Editing a minibinder against the UPF0342 protein BR63_02195

The surface covered by the starting binder lay across helices of BR63_02195, a UPF0342 protein from Clostridia, and mixed greasy side chains with charged and polar ones. The target sequence, which may be one domain of the protein, was: MVYDKAHELAKALRFSPEYRQFKEAKEKISRNPESQKILEDFHKKQLEIQTMQMLGKEIPPEKMREYEKMSEILNYHPSVREFLQAEYKIAQMFADIQKILAEALDLELPKNE

The starting minibinder, 66 residues long, was: SEEELRELYKEFAEKQVKKFGKRDDEGARKIVRAAKTLIEAVESGEGLDVIRFYRFEVINNYKRLQ

This is the structural model for those sequences.
């Protein structure tokens, strides 16, 4: 049954090393206000740069230098770096799962009703 | 603060709807759909983890268009 397989997938994700790494890193950050602030600042800068890229704007060299400095700070805050890496890995897993489903159902073809 | 991040994610998504909402191609429609979902997640009070996953969807659809 399709839904039995969906539940098996959900269980596999919940017990995956990727999900465990994410939850552990998130817990460490929740106990450290400095790490929370660094994560917040990094997310803001990352989002600003991503917005400029998606709008087709060139990124000013000073903003790239600010991003690089912030990235260096992450070397001194491994729990924040671990969280960002784990978050990315989980997002890639979801994208891969969506691609598998789309290929199995030929959803990459036009879906005009 | 968490509220500041929520507003920034909403603004990010709104800018994508504005830029890509005028286009008629499937890639642009996927970006807009993902961005509207992100806006709704912020407005309904979803957690930041969920909001960031929807942000990845917006970005991934943009990359596929490139």
């Amino acid at each position: 049954m399709v839904y039995d397989k969906a539940h098996e997938l959900a269980k596999a994700l919940r017990f995956s090393p990727e999900y465990r790494q994410f939850k552990e890193a998130k817990e460490k950050i929740s106990r450290n206000p400095e790490s929370q602030k660094i994560l917040e600042d990094f997310h803001k800068k990352q989002l600003e740069i991503q917005t400029m890229q998606m709008l087709g704007k060139e990124i000013p060299p000073e903003k790239m230098r600010e991003y690089e400095k912030m990235s260096e700070i992450l070397n001194y805050h491994p729990s924040v770096r671990e969280f960002l890496q784990a978050e990315y890995k989980i997002a890639q897993m979801f994208a891969d799962i969506q691609k598998i489903l789309a290929e199995a159902l030929d959803l990459e073809l036009p879906k005009n009703e | 603060s968490e509220e500041e991040l929520r507003e920034l994610y909403k603004e990010f998504a709104e800018k994508q709807v504005k830029k890509f909402g005028k286009r008629d191609d499937e890639g642009a429609r996927k970006i807009v759909r993902a961005a509207k979902t992100l806006i709704e997640a912020v407005e309904s009070g979803e957690g930041l983890d969920v909001i960031r996953f929807y942000r990845f969807e917006v970005i991934n659809n943009y990359k596929r268009l490139q």

The binder's helix 1 lay along the target from E40 to L55, while helix 3 reached that stretch, F22, K26 and the region from E87 to F94. Nothing was measured in a lab; every structure and every effect was computed. Each mutant was made from the best design so far, called the current lead, and compared with it.

The modeled complex suggested that E26Q with Y62E greatly loosened binding. Binder Y62 had rested on target M54 and hydrogen-bonded to the backbone of Q53, whereas E26, in helix 2, had no steady contact. A charged glutamate is a poor substitute for a ring against methionine, making Y62E the likelier cause.

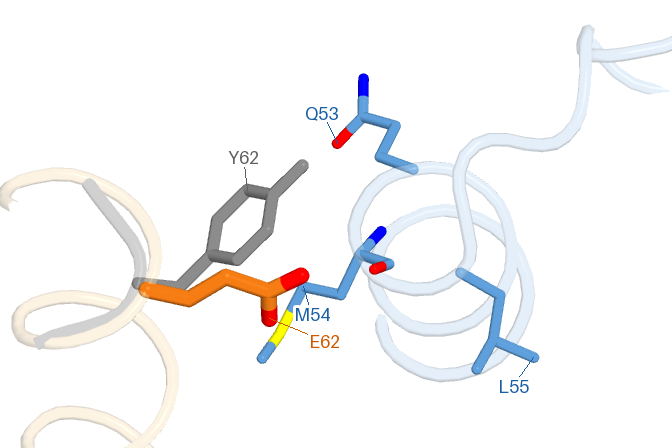
Y62E laid onto the earlier pose near target Q53, M54 and L55, with the old side chain gray, the new one orange and target residues blue. Here and below, any dashes link polar atoms that lie close in one sampled model; only those that persist from model to model count as bonds in the text.

With Y9Q and D49F, predicted binding went down sharply. In helix 1, Y9 had covered target L47; in helix 3, D49 had lain against target F22 and formed a salt bridge with K26. Glutamine offers less greasy surface and phenylalanine cannot pair with lysine, so either edit could have been responsible.

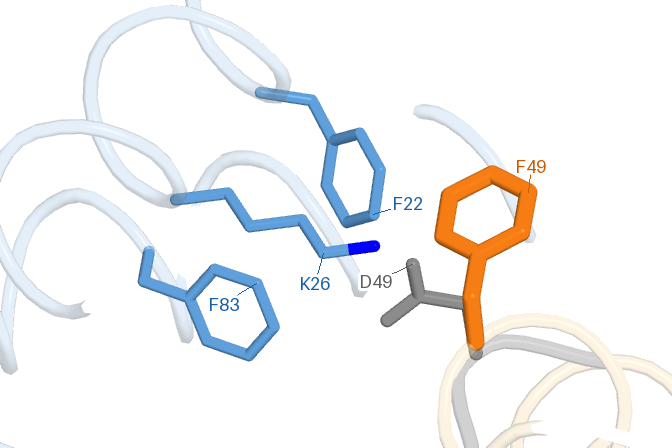
D49F laid onto the earlier pose near target F22, K26 and F83.

The F20E and E57A changes together hurt predicted binding. F20, in helix 1, had only grazed target M54, and E57, in helix 3, had only grazed Q98. The mutant could not be placed reliably, and such faint contacts did not explain the loss.

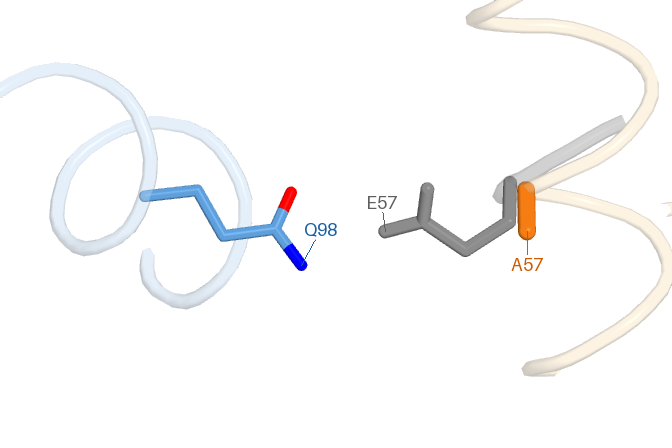
E57A near target Q98.

Modeling suggested that L8R with F20Y greatly loosened binding. L8, in helix 1, had leaned on target K44. Leucine suits the hydrocarbon stem of lysine, while arginine brings a like charge, so repulsion was plausible, although the added hydroxyl at position 20 could also have mattered.

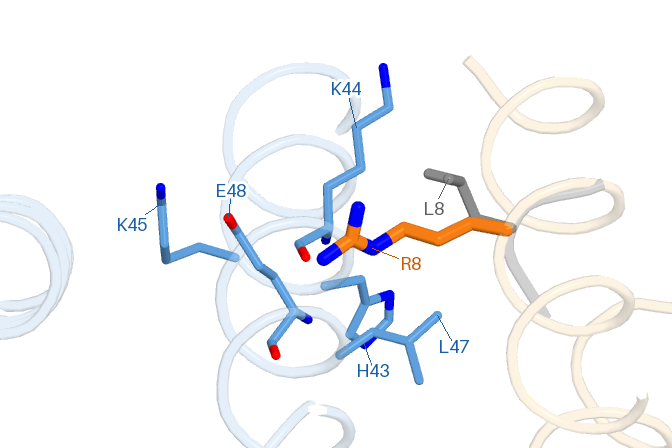
L8R laid onto the earlier pose near target H43, K44 and L47.

With Y9W alone, predicted binding fell steeply, and the model found no dependable arrangement for the complex. Tryptophan is aromatic too, but its larger ring probably did not fit where tyrosine had met target L47. Shape seemed to matter here as well as greasiness.

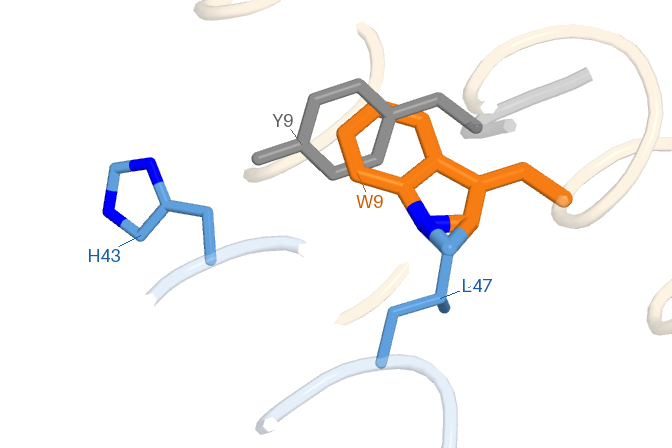
Y9W near target H43 and L47.

The Y9R and F56L changes badly hurt predicted binding. F56, in helix 3, had lain across target E87, Y88 and A91, and leucine offers no flat ring. Arginine meanwhile put a charge where Y9 had covered L47. Every replacement of Y9 had accompanied a large loss, so F56L could not be judged separately.

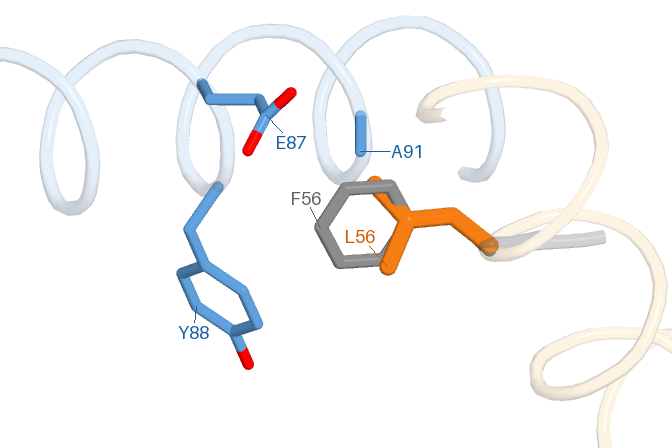
F56L laid onto the earlier pose near target E87, Y88 and A91.

The modeled complex suggested that R52N tightened binding. R52, in helix 3, had pressed against target H43 and formed a salt bridge with E87; asparagine made a hydrogen bond to E87 instead. Elsewhere, binder F12 gained contact with Q50, E2 made a backbone hydrogen bond with E40, and E4 no longer sat near the like charge of E40. The shorter side chain may have let the helices settle better. This mutant became the current lead.

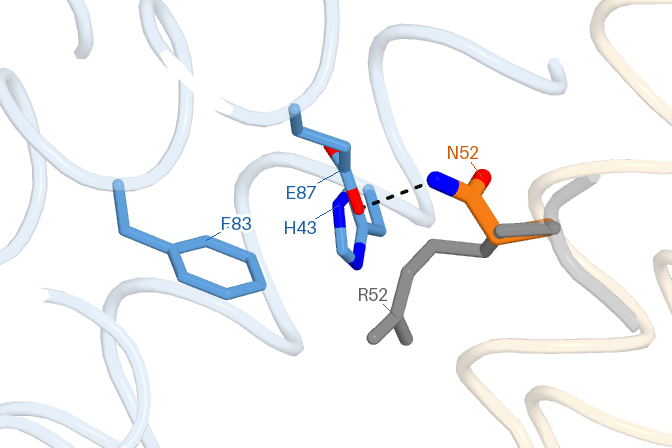
R52N near target H43, F83 and E87.

With F12W and R29K, predicted binding dropped heavily. F12, in helix 1, had nestled among target L47, Q50, T51 and M54, where tryptophan may have been too bulky. R29, in helix 2, had hydrogen-bonded to the backbone of P110 in a target loop, a bond the shorter lysine might not keep.

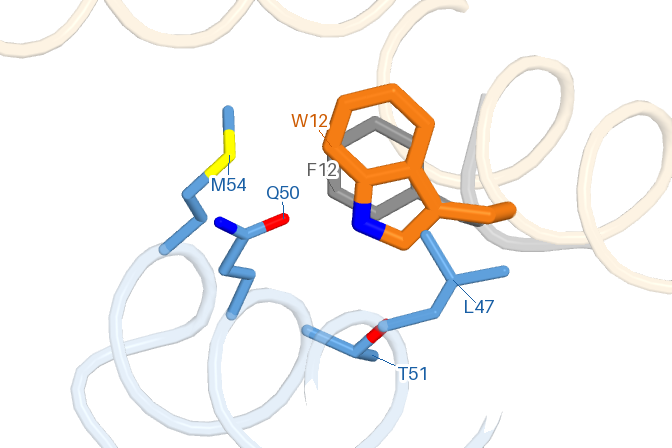
F12W near target L47, Q50, T51 and M54.

The L5M and I59V changes together helped predicted binding. In helix 1, methionine kept leucine's contacts with target H43 and K44 and also reached E40, perhaps through its length and flexibility. In helix 3, the smaller valine still met Q50. Binder E57 gained a hydrogen bond to Q98, while E2 and K19 lost theirs to E40 and M54. Neither edit could be credited alone, and both entered the current lead.

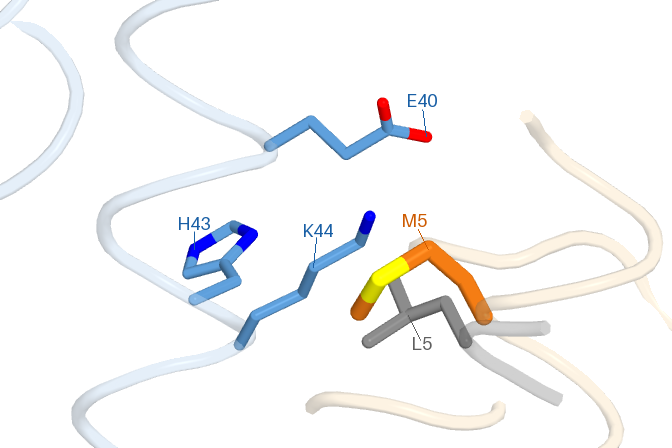
L5M near target E40, H43 and K44.

Modeling suggested that E4A with K15L greatly loosened binding. Both lay in helix 1, where E4 had formed a salt bridge with target K44 and K15 had rested on L55. Alanine cannot make that bridge, which was the more obvious explanation, though K15L was not tested separately.

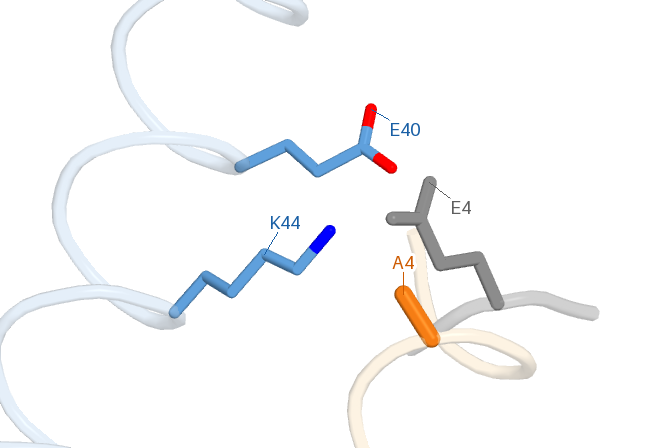
E4A near target E40 and K44.

With R64I and L65F, predicted binding went down sharply. Near the end of helix 3, R64 had lain against target P110, which L65 only brushed. Stiffer, greasy side chains may have suited this loop poorly, but the old contacts gave no clear explanation.

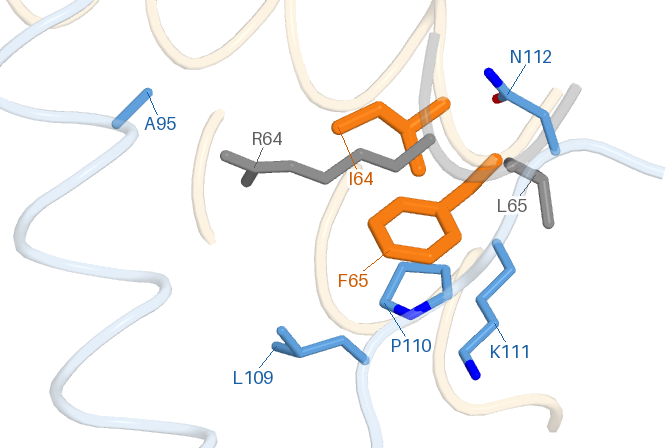
R64I and L65F laid onto the earlier pose near target A95 and L109 to N112.

The E26D and K63D changes were about neutral for predicted binding. The shorter aspartate withdrew position 26 from the like charge of target E108, but E57 lost its hydrogen bond to Q98. Position 63, in helix 3, had no steady contact with either charge. The current lead stayed.

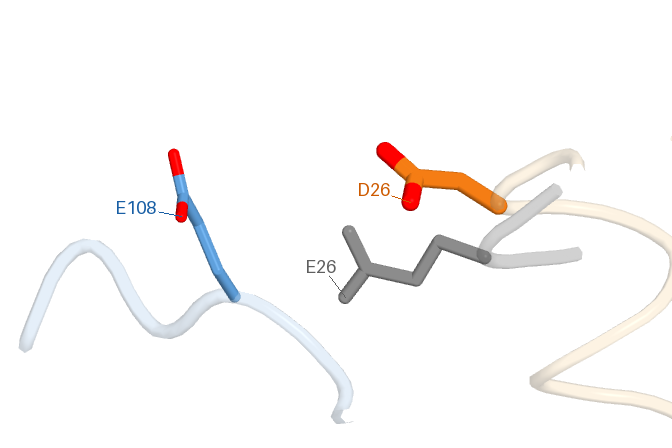
E26D near target E108.

The modeled complex suggested that D49R with K63G greatly loosened binding. Arginine replaced the acidic partner of target K26 with a positive charge. As with D49F, losing that salt bridge was a plausible cause, but glycine could also have weakened helix 3.

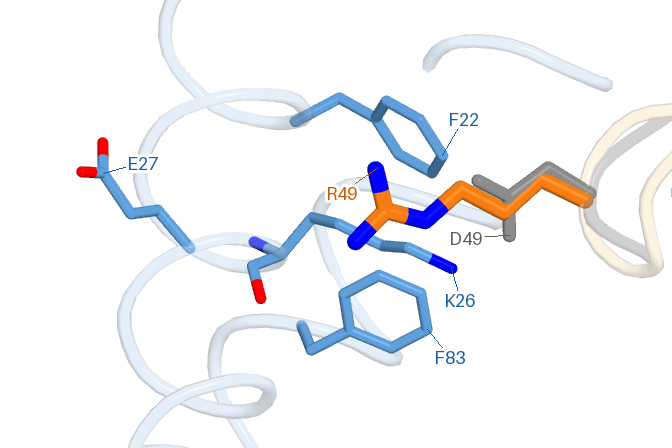
D49R laid onto the earlier pose near target F22, K26 and E27.

With K15H and K19F, predicted binding stayed roughly put. Both helix 1 lysines had rested on target L55; phenylalanine kept that contact, while histidine met T51 instead. Binder F20 and F56 gained contact with M54 and Y88, and R64 left P110. Neither positive charge seemed essential, and the edits were not kept.

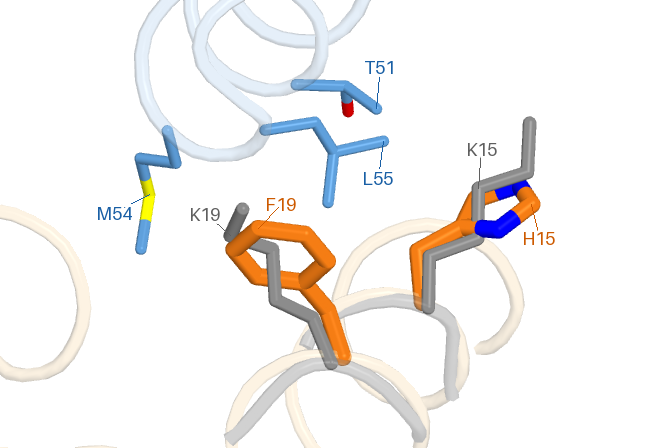
K19F and K15H near target T51, M54 and L55.

The F56H and K63E changes were about neutral for predicted binding. Histidine kept phenylalanine's contact with target A91 but not with E87, position 63 still had no steady partner, and R64 left P110. A smaller, more polar ring was apparently tolerated at position 56. The current lead was unchanged.

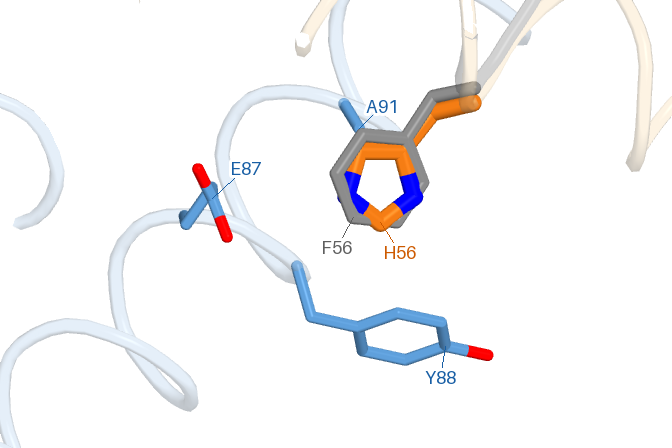
F56H near target E87, Y88 and A91.

Modeling suggested that Q16M with E57Q tightened binding. In helix 1, glutamine had touched target M54, while methionine reached both M54 and L55, a natural match for that greasy patch. Q57 gave up the hydrogen bond to Q98 and only skimmed A91, F94, A95 and Q98; binder F12 left Q50 and R64 left P110. The wider hydrophobic contact was a plausible source of the gain, though it was not isolated. Both edits were kept.

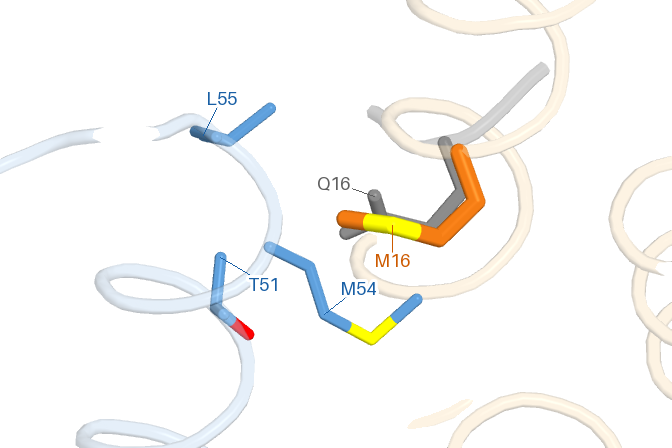
Q16M near target T51, M54 and L55.

That mutant was the best overall. It carried L5M, Q16M, R52N, E57Q and I59V, had a confidently modeled interface, and was predicted to bind far better than the start. Its sequence was: SEEEMRELYKEFAEKMVKKFGKRDDEGARKIVRAAKTLIEAVESGEGLDVINFYRFQVVNNYKRLQ

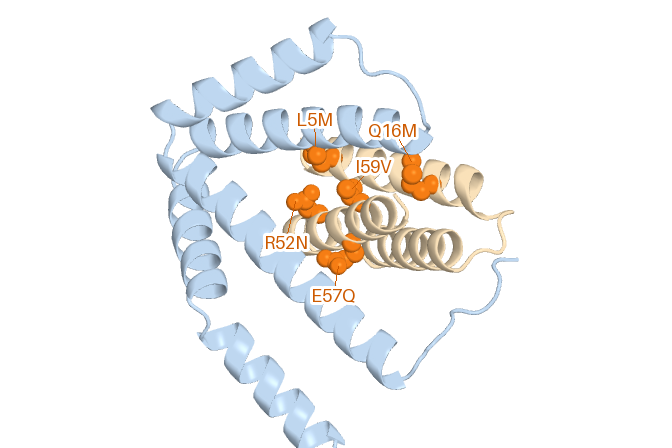
The final complex, with the target pale blue, the binder pale orange and side chains that differ from the start as orange spheres.

For this target, the predictions favored a closely fitted hydrophobic face on binder helix 1: tyrosine at 9 over target L47, phenylalanine at 12 among L47, T51 and M54, and leucine at 8 against K44. Methionines at 5 and 16, each introduced with another edit, extended that face toward E40 and L55. The favored designs also kept acids at 4 and 49, opposite target K44 and K26.

On helix 3, the clearest preference was asparagine over arginine at 52, where it finally hydrogen-bonded to target H43 and E87. Around it, F53 covered I90, A91 and F94, R55 bonded to Q46 and Q50, a ring at 56 met A91, V59 met Q50, and Y62 rested on M54. Binder R29 and R64 ended in salt bridges with target E108 and D96, while positions 15, 19 and 63 accepted some variation.

The predictions argued most directly against tryptophan at 9. With less certainty, because the edits came in pairs, they discouraged extra bulk at 12, positive charges facing the target's lysines, removal of the acids paired with those lysines, and charged replacements for the rings covering L47 and M54.